# Reshaping a nanobody against a KTSC domain-containing protein

The starting design was a 119-residue nanobody set against a KTSC domain-containing protein from Enterobacteriaceae. All structures and binding outcomes here were computed, not measured.

Target: MKRHPVQSKTFKSAGYDPTCSIMEIEYANGRVEQFLGVPAKTWQTFLMSNEKESWFSNNIKSSFFKVAVS

Starting binder: EVQLVESGGGVVQPGRSLRLSCAASGFTISNNRMSWVRQAPGKGLEWIGDIQKGGTTNYNPSLKSLVTISRDDSTNTLYLQMNSLRAEDTAIYYCAKEGATPDDYEYLWGKGTLVTVSS

The two are predicted to dock like this:
């Protein structure tokens, strides 16, 4: 999955595959996790958020199961 | 011990339908959000859909017209109905138990069942 840099103290990069409905996060410490079943609209809202860390915690981390990639 | 066992895979012809089963033990599937996920050879995971505690289903928009998720609470079994199968549906299919809390890294996957769509 292709990731793009994001401006955040917590996240280094993020990506989304709409065909698989999977969002991928690379954290600042180098860990990579995938979140299953994320709708495209939810991904787009994350991208547009000015408060990515809190929005992610409230809307993605709490709602979608994750798989550790690394 | 919590276990998930998928079955019903095999070789099928294109255009046919197939129903996969996931027998759960050690927990009650109706008390949990349950998911189907697949992985084609050499590719990453693809989320198929889930069924919520109350029975509401959500599907990957790319697959929505081709799949149906259901469960039978009396047999503690999750089902995936797949229609109009194509070669690109060849994959290992897994059922998964999703945890109730966002801080719980635990998820439970079955061993998977292989579906091969070939003439």
């Amino acid at each position: 999955m292709k990731r793009h840099p994001v401006q955040s103290k917590t996240f280094k990069s993020a990506g989304y595959d709409p065909t698989c409905s999977i969002m991928e996060i690379e954290y600042a410490n180098g860990r990579v996790e995938q979140f299953l079943g994320v709708p495209a609209k939810t991904w787009q809202t994350f991208l547009m958020s000015n408060e990515k860390e809190s929005w992610f915690s409230n809307n993605i981390k709490s709602s979608f199961f994750k798989v550790a990639v690394s | 011990e919590v276990q998930l066992v998928e079955s019903g895979g095999g070789v099928v012809q294109p255009g046919r339908s197939l129903r996969l089963s996931c027998a759960a033990s050690g927990f009650t599937i109706s008390n949990n959000r349950m998911s189907w996920v697949r992985q084609a050879p050499g590719k990453g995971l693809e989320w198929i859909g889930d069924i919520q505690k109350g029975g509401t289903t959500n599907y990957n928009p790319s697959l929505k017209s081709l799949v149906t998720i259901s469960r039978d609470d009396s047999t503690n079994t999750l089902y995936l109905q797949m229609n109009s199968l194509r070669a690109e549906d060849t994959a290992i299919y897994y059922c998964a138990k999703e945890g109730a809390t966002p801080d719980d890294y635990e998820y439970l996957w079955g061993k998977g069942t292989l579906v091969t769509v070939s003439s």

Numbering runs sequentially along each chain, without an antibody scheme. In the binder's framework, Trp47 shared a backbone hydrogen bond with target Cys20 and lay against Ser21, Leu36 and Gly37. Glu46 touched target Cys20, and Asn60 hydrogen-bonded to the backbone of target Thr19. Among the binding loops, Arg33 of CDR1 bonded to the backbone of target Ser63. In CDR3, Glu98 met target Phe65, Pro102 met Ser62, and Tyr107 covered Phe65 and Val67. All substitutions below were in the binder.

## Step 1

Threonine in place of Gly99 and isoleucine in place of Pro102 gave reason to expect weaker binding. Gly99 had no lasting contact, while Pro102 touched target Ser62. The variant could not be placed reliably; two branched side chains may have altered CDR3's shape.

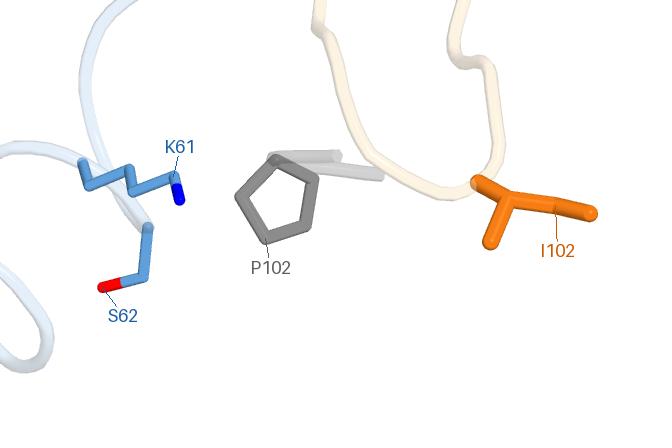
Isoleucine (orange) in place of Pro102 (gray) is overlaid on the earlier pose beside target Lys61 and Ser62 (blue). These views use one predicted model apiece and draw its polar contacts as dashes; some don't hold up in repeat predictions, and the text doesn't count them.

## Step 2

With asparagine in place of Tyr105 and leucine in place of Tyr107, the binder was, by the model's reckoning, stronger than the running best. Tyr105 had only grazed target Lys66; now both new residues made backbone-to-backbone hydrogen bonds with it and touched Phe65. Leu107 kept target Val67 and added Leu36, while binder Trp109 gained Val67. Smaller side chains perhaps let the backbones approach. Both substitutions were kept.

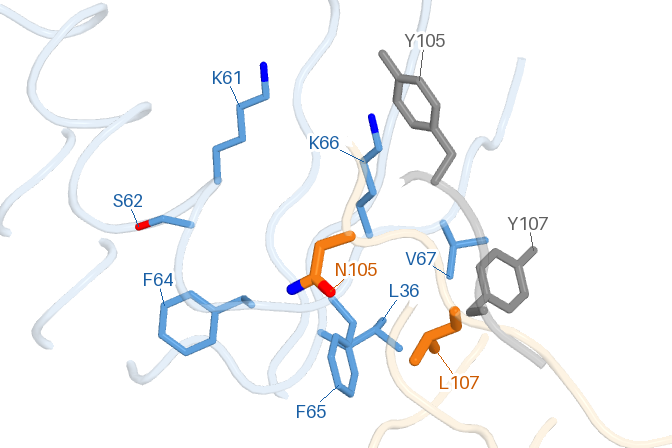
Asn105 and Leu107 replace tyrosines near target Leu36, Phe65, Lys66 and Val67.

## Step 3

Given phenylalanine in place of Gln52 in CDR2 and glycine in place of Pro102, one would have expected weaker binding than the running best offered. Neither position held a steady contact in either design, so contacts did not explain the decline.

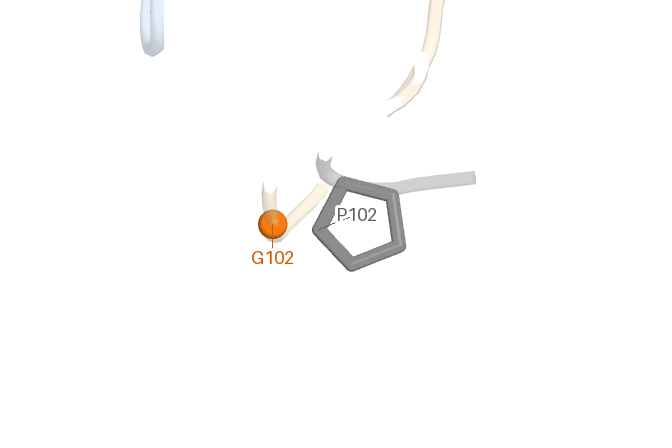
Glycine replaces Pro102, with no target residue near enough to draw.

## Step 4

The predicted effect of tyrosine in place of Glu98 and aspartate in place of Asn105 was strongly unfavorable. Both original residues had rested on target Phe65, and no dependable pose emerged afterward. Extra bulk or new charge beside that ring could have been responsible.

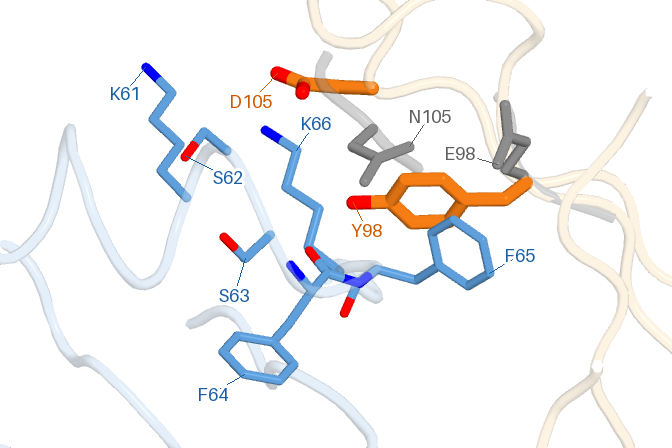
Tyr98 and Asp105 are overlaid on the earlier pose near target Phe65 and Lys66.

## Step 5

After phenylalanine went in place of both Arg33 and Glu98, modelled binding was far weaker. Both had touched target Phe65, and Arg33 had bonded to the Ser63 backbone, which a phenylalanine side chain cannot do. The variant's placement was uncertain.

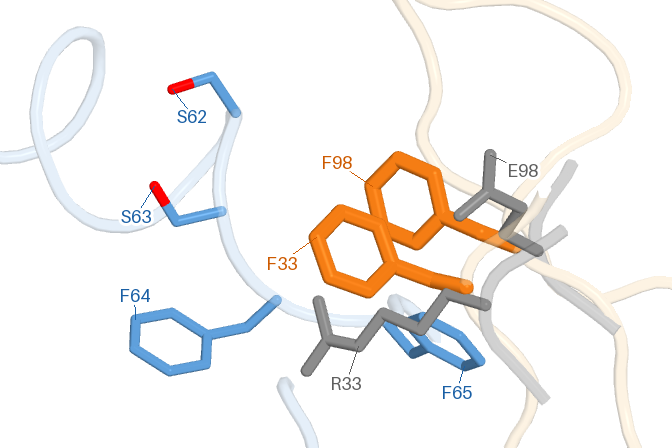
Phenylalanines replace Arg33 and Glu98 near target Ser63 and Phe65.

## Step 6

Taken together, alanine in place of Arg33 and isoleucine in place of Asn105 were predicted to loosen binding greatly. Alanine could not supply arginine's hydrogen bond to target Ser63, and isoleucine may have disturbed the backbone pairing with Lys66, but no trustworthy pose showed what happened.

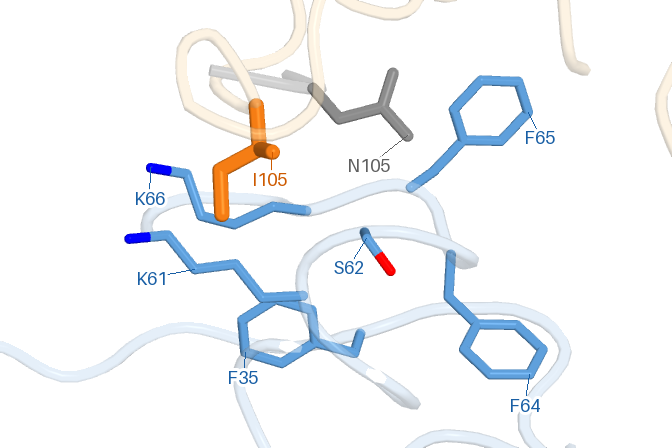
Isoleucine replaces Asn105 near target Phe65 and Lys66.

## Step 7

Aspartate in place of Glu106 and glutamine in place of Leu107 gave grounds to expect much stronger binding. Position 106 let go of target Lys66. Gln107 gave up target Leu36 and Val67 but stayed on Phe65 and hydrogen-bonded to the Lys66 backbone, a natural partner for its amide.

Elsewhere, binder Ala96 gained target Phe65 as Asn105 left it, and Pro102 reached target Lys61 and bonded through its backbone to Lys66. The loop seemed to have resettled. Both substitutions were carried forward, their separate contributions unknown.

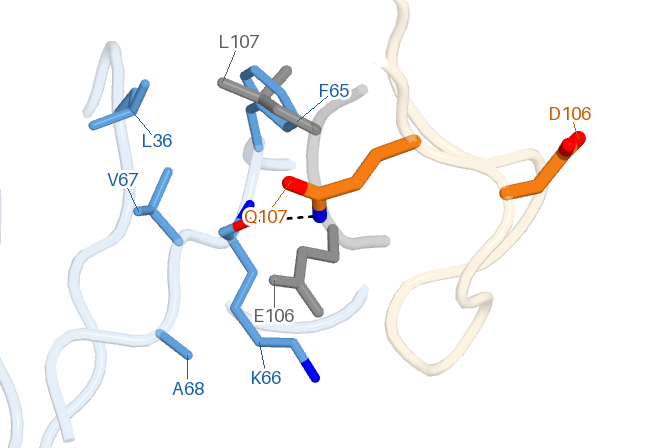
Asp106 and Gln107 replace glutamate and leucine near target Leu36, Phe65, Lys66 and Val67.

## Step 8

With alanine in place of Glu98 and glycine in place of Pro102, the model judged the binder weaker than the running best. Ala98 still touched target Phe65, but Gly102 only brushed Lys61 and Ser62 and lost the bond to Lys66. New contacts from binder Ser35, Asp104 and Trp109 apparently did not compensate.

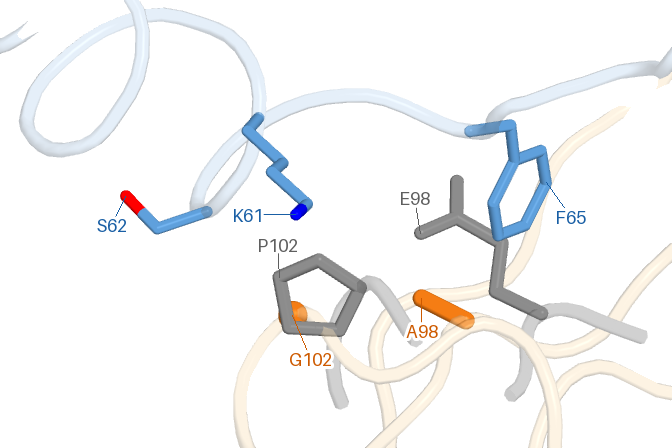
Ala98 and Gly102 replace glutamate and proline near target Lys61, Ser62 and Phe65.

## Step 9

From alanine in place of Pro102 and arginine in place of Gln107, one would have expected far weaker binding. Both replaced residues had hydrogen-bonded to target Lys66, and the variant found no convincing pose. Arginine's positive charge may have been unwelcome near that lysine.

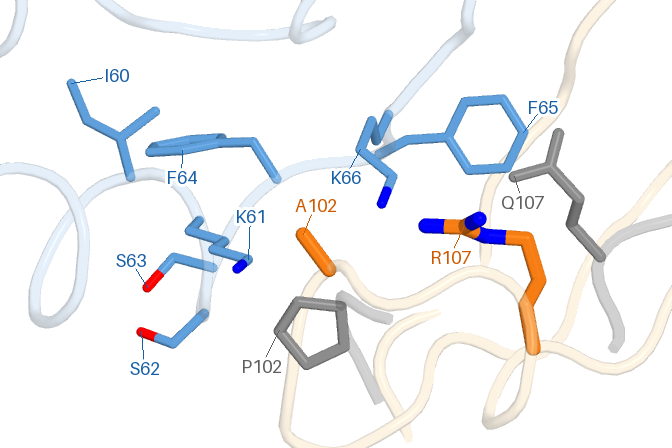
Ala102 and Arg107 replace proline and glutamine near target Lys61, Phe65 and Lys66.

## Step 10

The computed effect of isoleucine in place of Thr57 in CDR2 and glycine in place of Pro102 was favorable. Contacts did not explain it: position 57 had no steady contact either way, Gly102 shed proline's contacts, and binder Leu45 left target Val67. Glycine here had also accompanied two setbacks, so it could not simply take the credit. Both substitutions were kept.

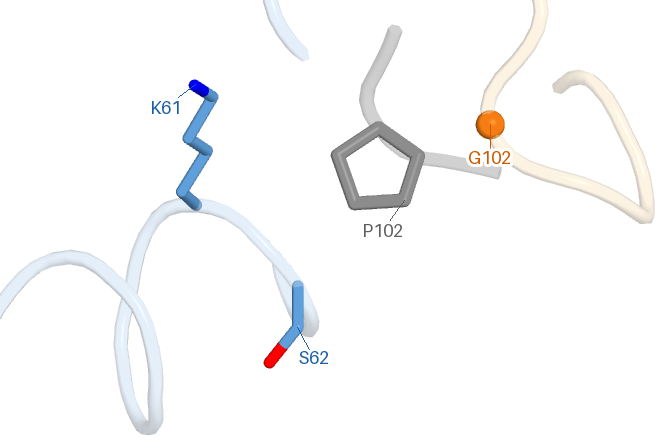
Glycine replaces Pro102 near target Lys61 and Ser62.

## Step 11

Following the substitution of threonine in place of Ile57 and serine in place of Gln107, predicted binding weakened. Position 57 still made no lasting contact. Ser107 touched target Phe65 but lacked the bond to the Lys66 backbone, plausibly because it was too short.

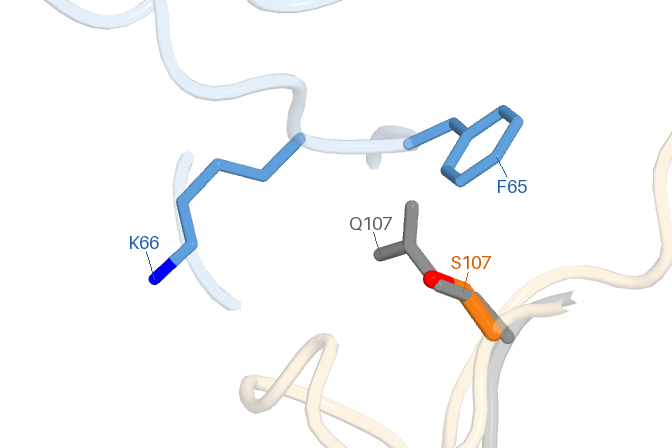
Serine replaces Gln107 beside target Phe65 and Lys66.

## Step 12

As a pair, tyrosine in place of Arg33 and aspartate in place of Glu98 were expected to make binding much looser. Asp98 stayed on target Phe65, but Tyr33 merely skimmed Ser63. The missing backbone hydrogen bond was one possible cause.

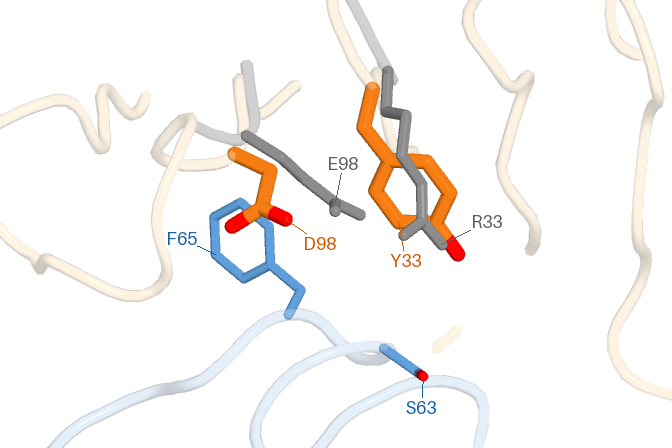
Tyr33 and Asp98 replace arginine and glutamate near target Ser63 and Phe65.

## Step 13

There was reason to expect that threonine in place of Arg33 and leucine in place of Glu98 made binding far weaker. The bond to target Ser63 vanished, and binder Trp109 lost Phe65 while gaining Leu36. Leu98 still met target Phe65, so a greasier contact there was evidently insufficient.

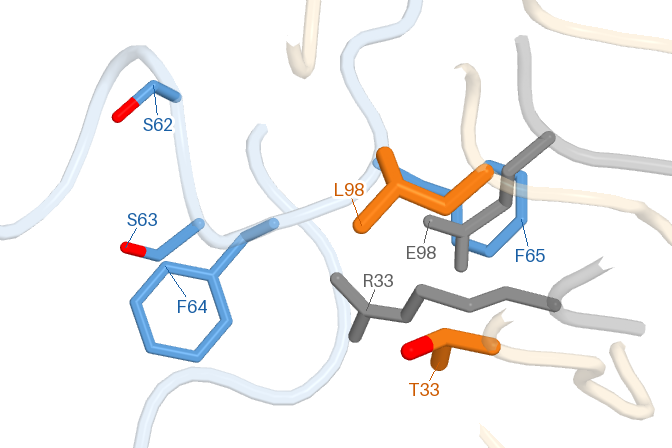
Thr33 and Leu98 replace arginine and glutamate near target Ser63 and Phe65.

## Step 14

Valine in place of Glu98 and isoleucine in place of Gln107 made, by the model's reckoning, a much weaker binder. Two polar neighbors of target Phe65 became branched hydrocarbons, unable to offer a side-chain bond to Lys66. The resulting pose was too uncertain to interpret.

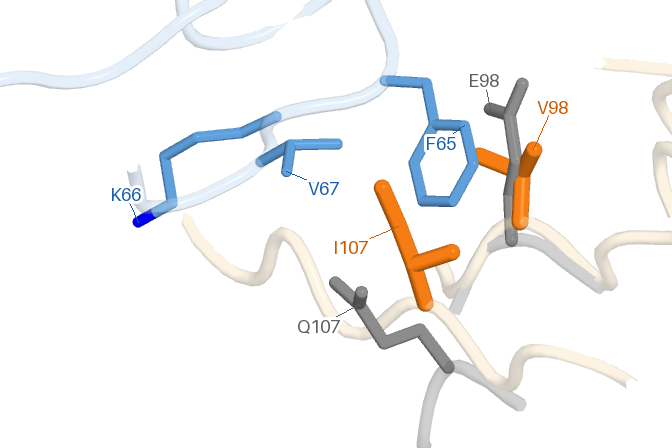
Val98 and Ile107 are overlaid on the earlier pose near target Phe65, Lys66 and Val67.

## Step 15

With arginine in place of Lys97 and serine in place of Glu98, one would have expected binding far below that of the running best. Position 97 still grazed target Phe65 and position 98 still rested on it, leaving the large drop unexplained by contacts.

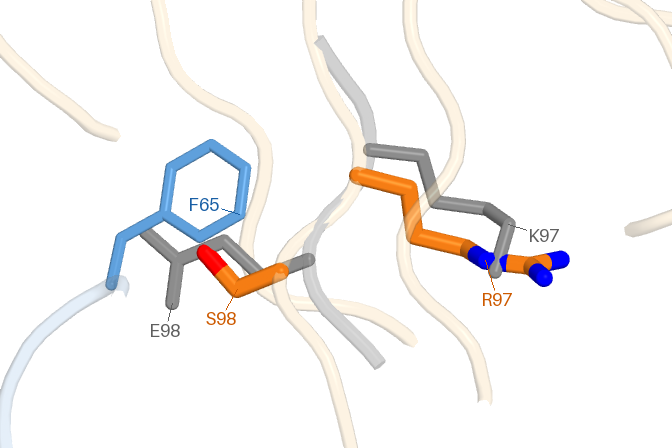
Arg97 and Ser98 replace lysine and glutamate beside target Phe65.

## Step 16

The modelled effect of proline in place of Ala100 and asparagine in place of Gln107 was unfavorable. Position 100 formed no steady contact, and Asn107 preserved both the packing on target Phe65 and the bond to Lys66. A stiffer loop or shorter amide might have mattered, though the contacts gave no answer.

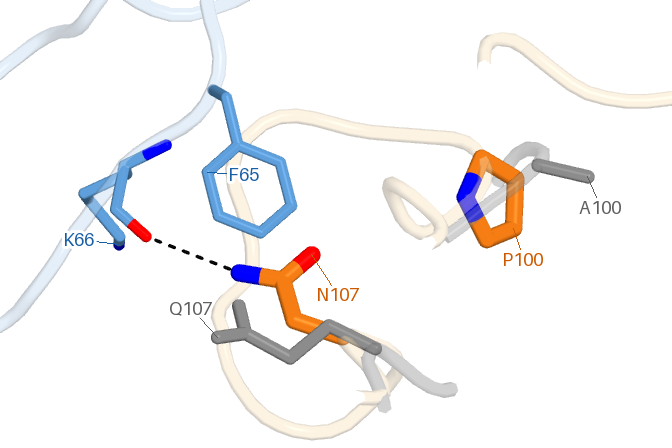
Pro100 and Asn107 replace alanine and glutamine, shown with target Phe65 and Lys66.

## Step 17

Once isoleucine stood in place of Ala96 and tyrosine in place of Gln107, computed binding was much weaker. Both positions had touched target Phe65, and no reliable pose remained. Since tyrosine had fitted at 107 originally, any crowding probably involved Ile96 or the altered loop.

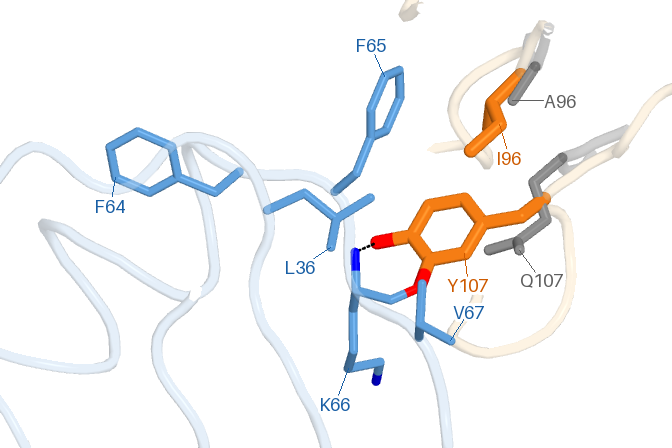
Ile96 and Tyr107 replace alanine and glutamine near target Leu36, Phe65 and Lys66.

## Step 18

Together, histidine in place of Arg33 and tryptophan in place of Asp104 were predicted to weaken binding sharply. His33 lost the bond to target Ser63, and Trp104 merely leaned on Lys66, where aspartate had formed a salt bridge. Either loss could have contributed.

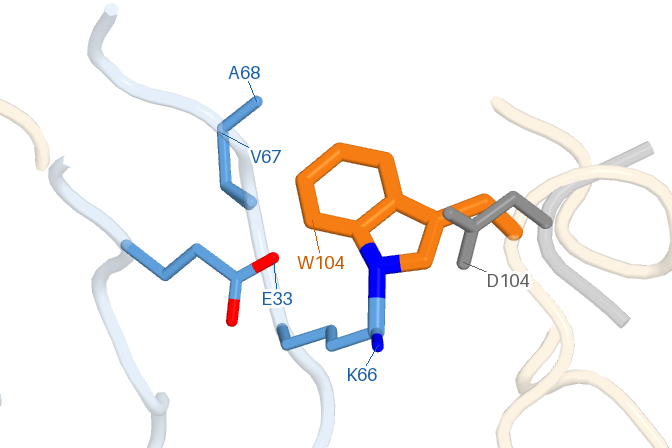
Tryptophan replaces Asp104 near target Glu33, Lys66, Val67 and Ala68.

## The final design and what the target favors

The best design came from step 10 and was predicted to bind far more strongly than the start, with a confidently modelled interface. It carried Ile57, Gly102, Asn105, Asp106 and Gln107.

Final binder: EVQLVESGGGVVQPGRSLRLSCAASGFTISNNRMSWVRQAPGKGLEWIGDIQKGGTINYNPSLKSLVTISRDDSTNTLYLQMNSLRAEDTAIYYCAKEGATGDDNDQLWGKGTLVTVSS

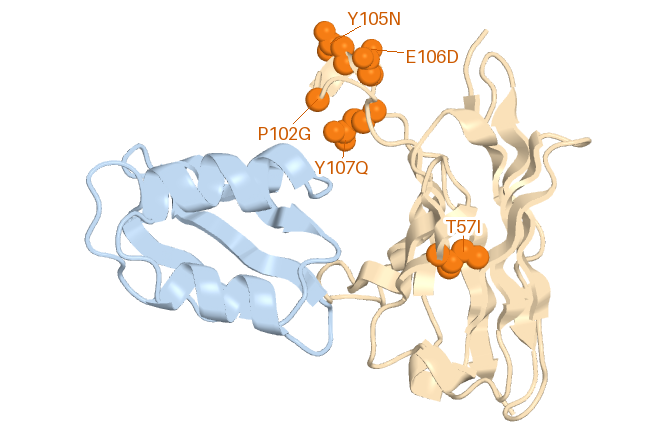
The final complex shows the target in pale blue, the binder in pale orange and the changed side chains as orange spheres.

The predictions favored a binder spanning two patches. Framework Glu46, Trp47 and Asn60 held the region around target Cys20, with Val37 against target Leu36, though none was varied. Binder Ser35, Ala96, Glu98, Gln107 and Trp109 surrounded target Phe65.

Around that ring, the predictions favored polar partners: a long hydrogen-bond donor, arginine, at 33 for the target Ser63 backbone, glutamine's amide at 107 for the Lys66 backbone, and an acid at 104 for that lysine's charge. They disfavored every variant that replaced Arg33, Glu98 or, once present, Gln107, including those that put aromatic or greasy side chains there. Because substitutions always came in pairs, each single-position preference remained an inference.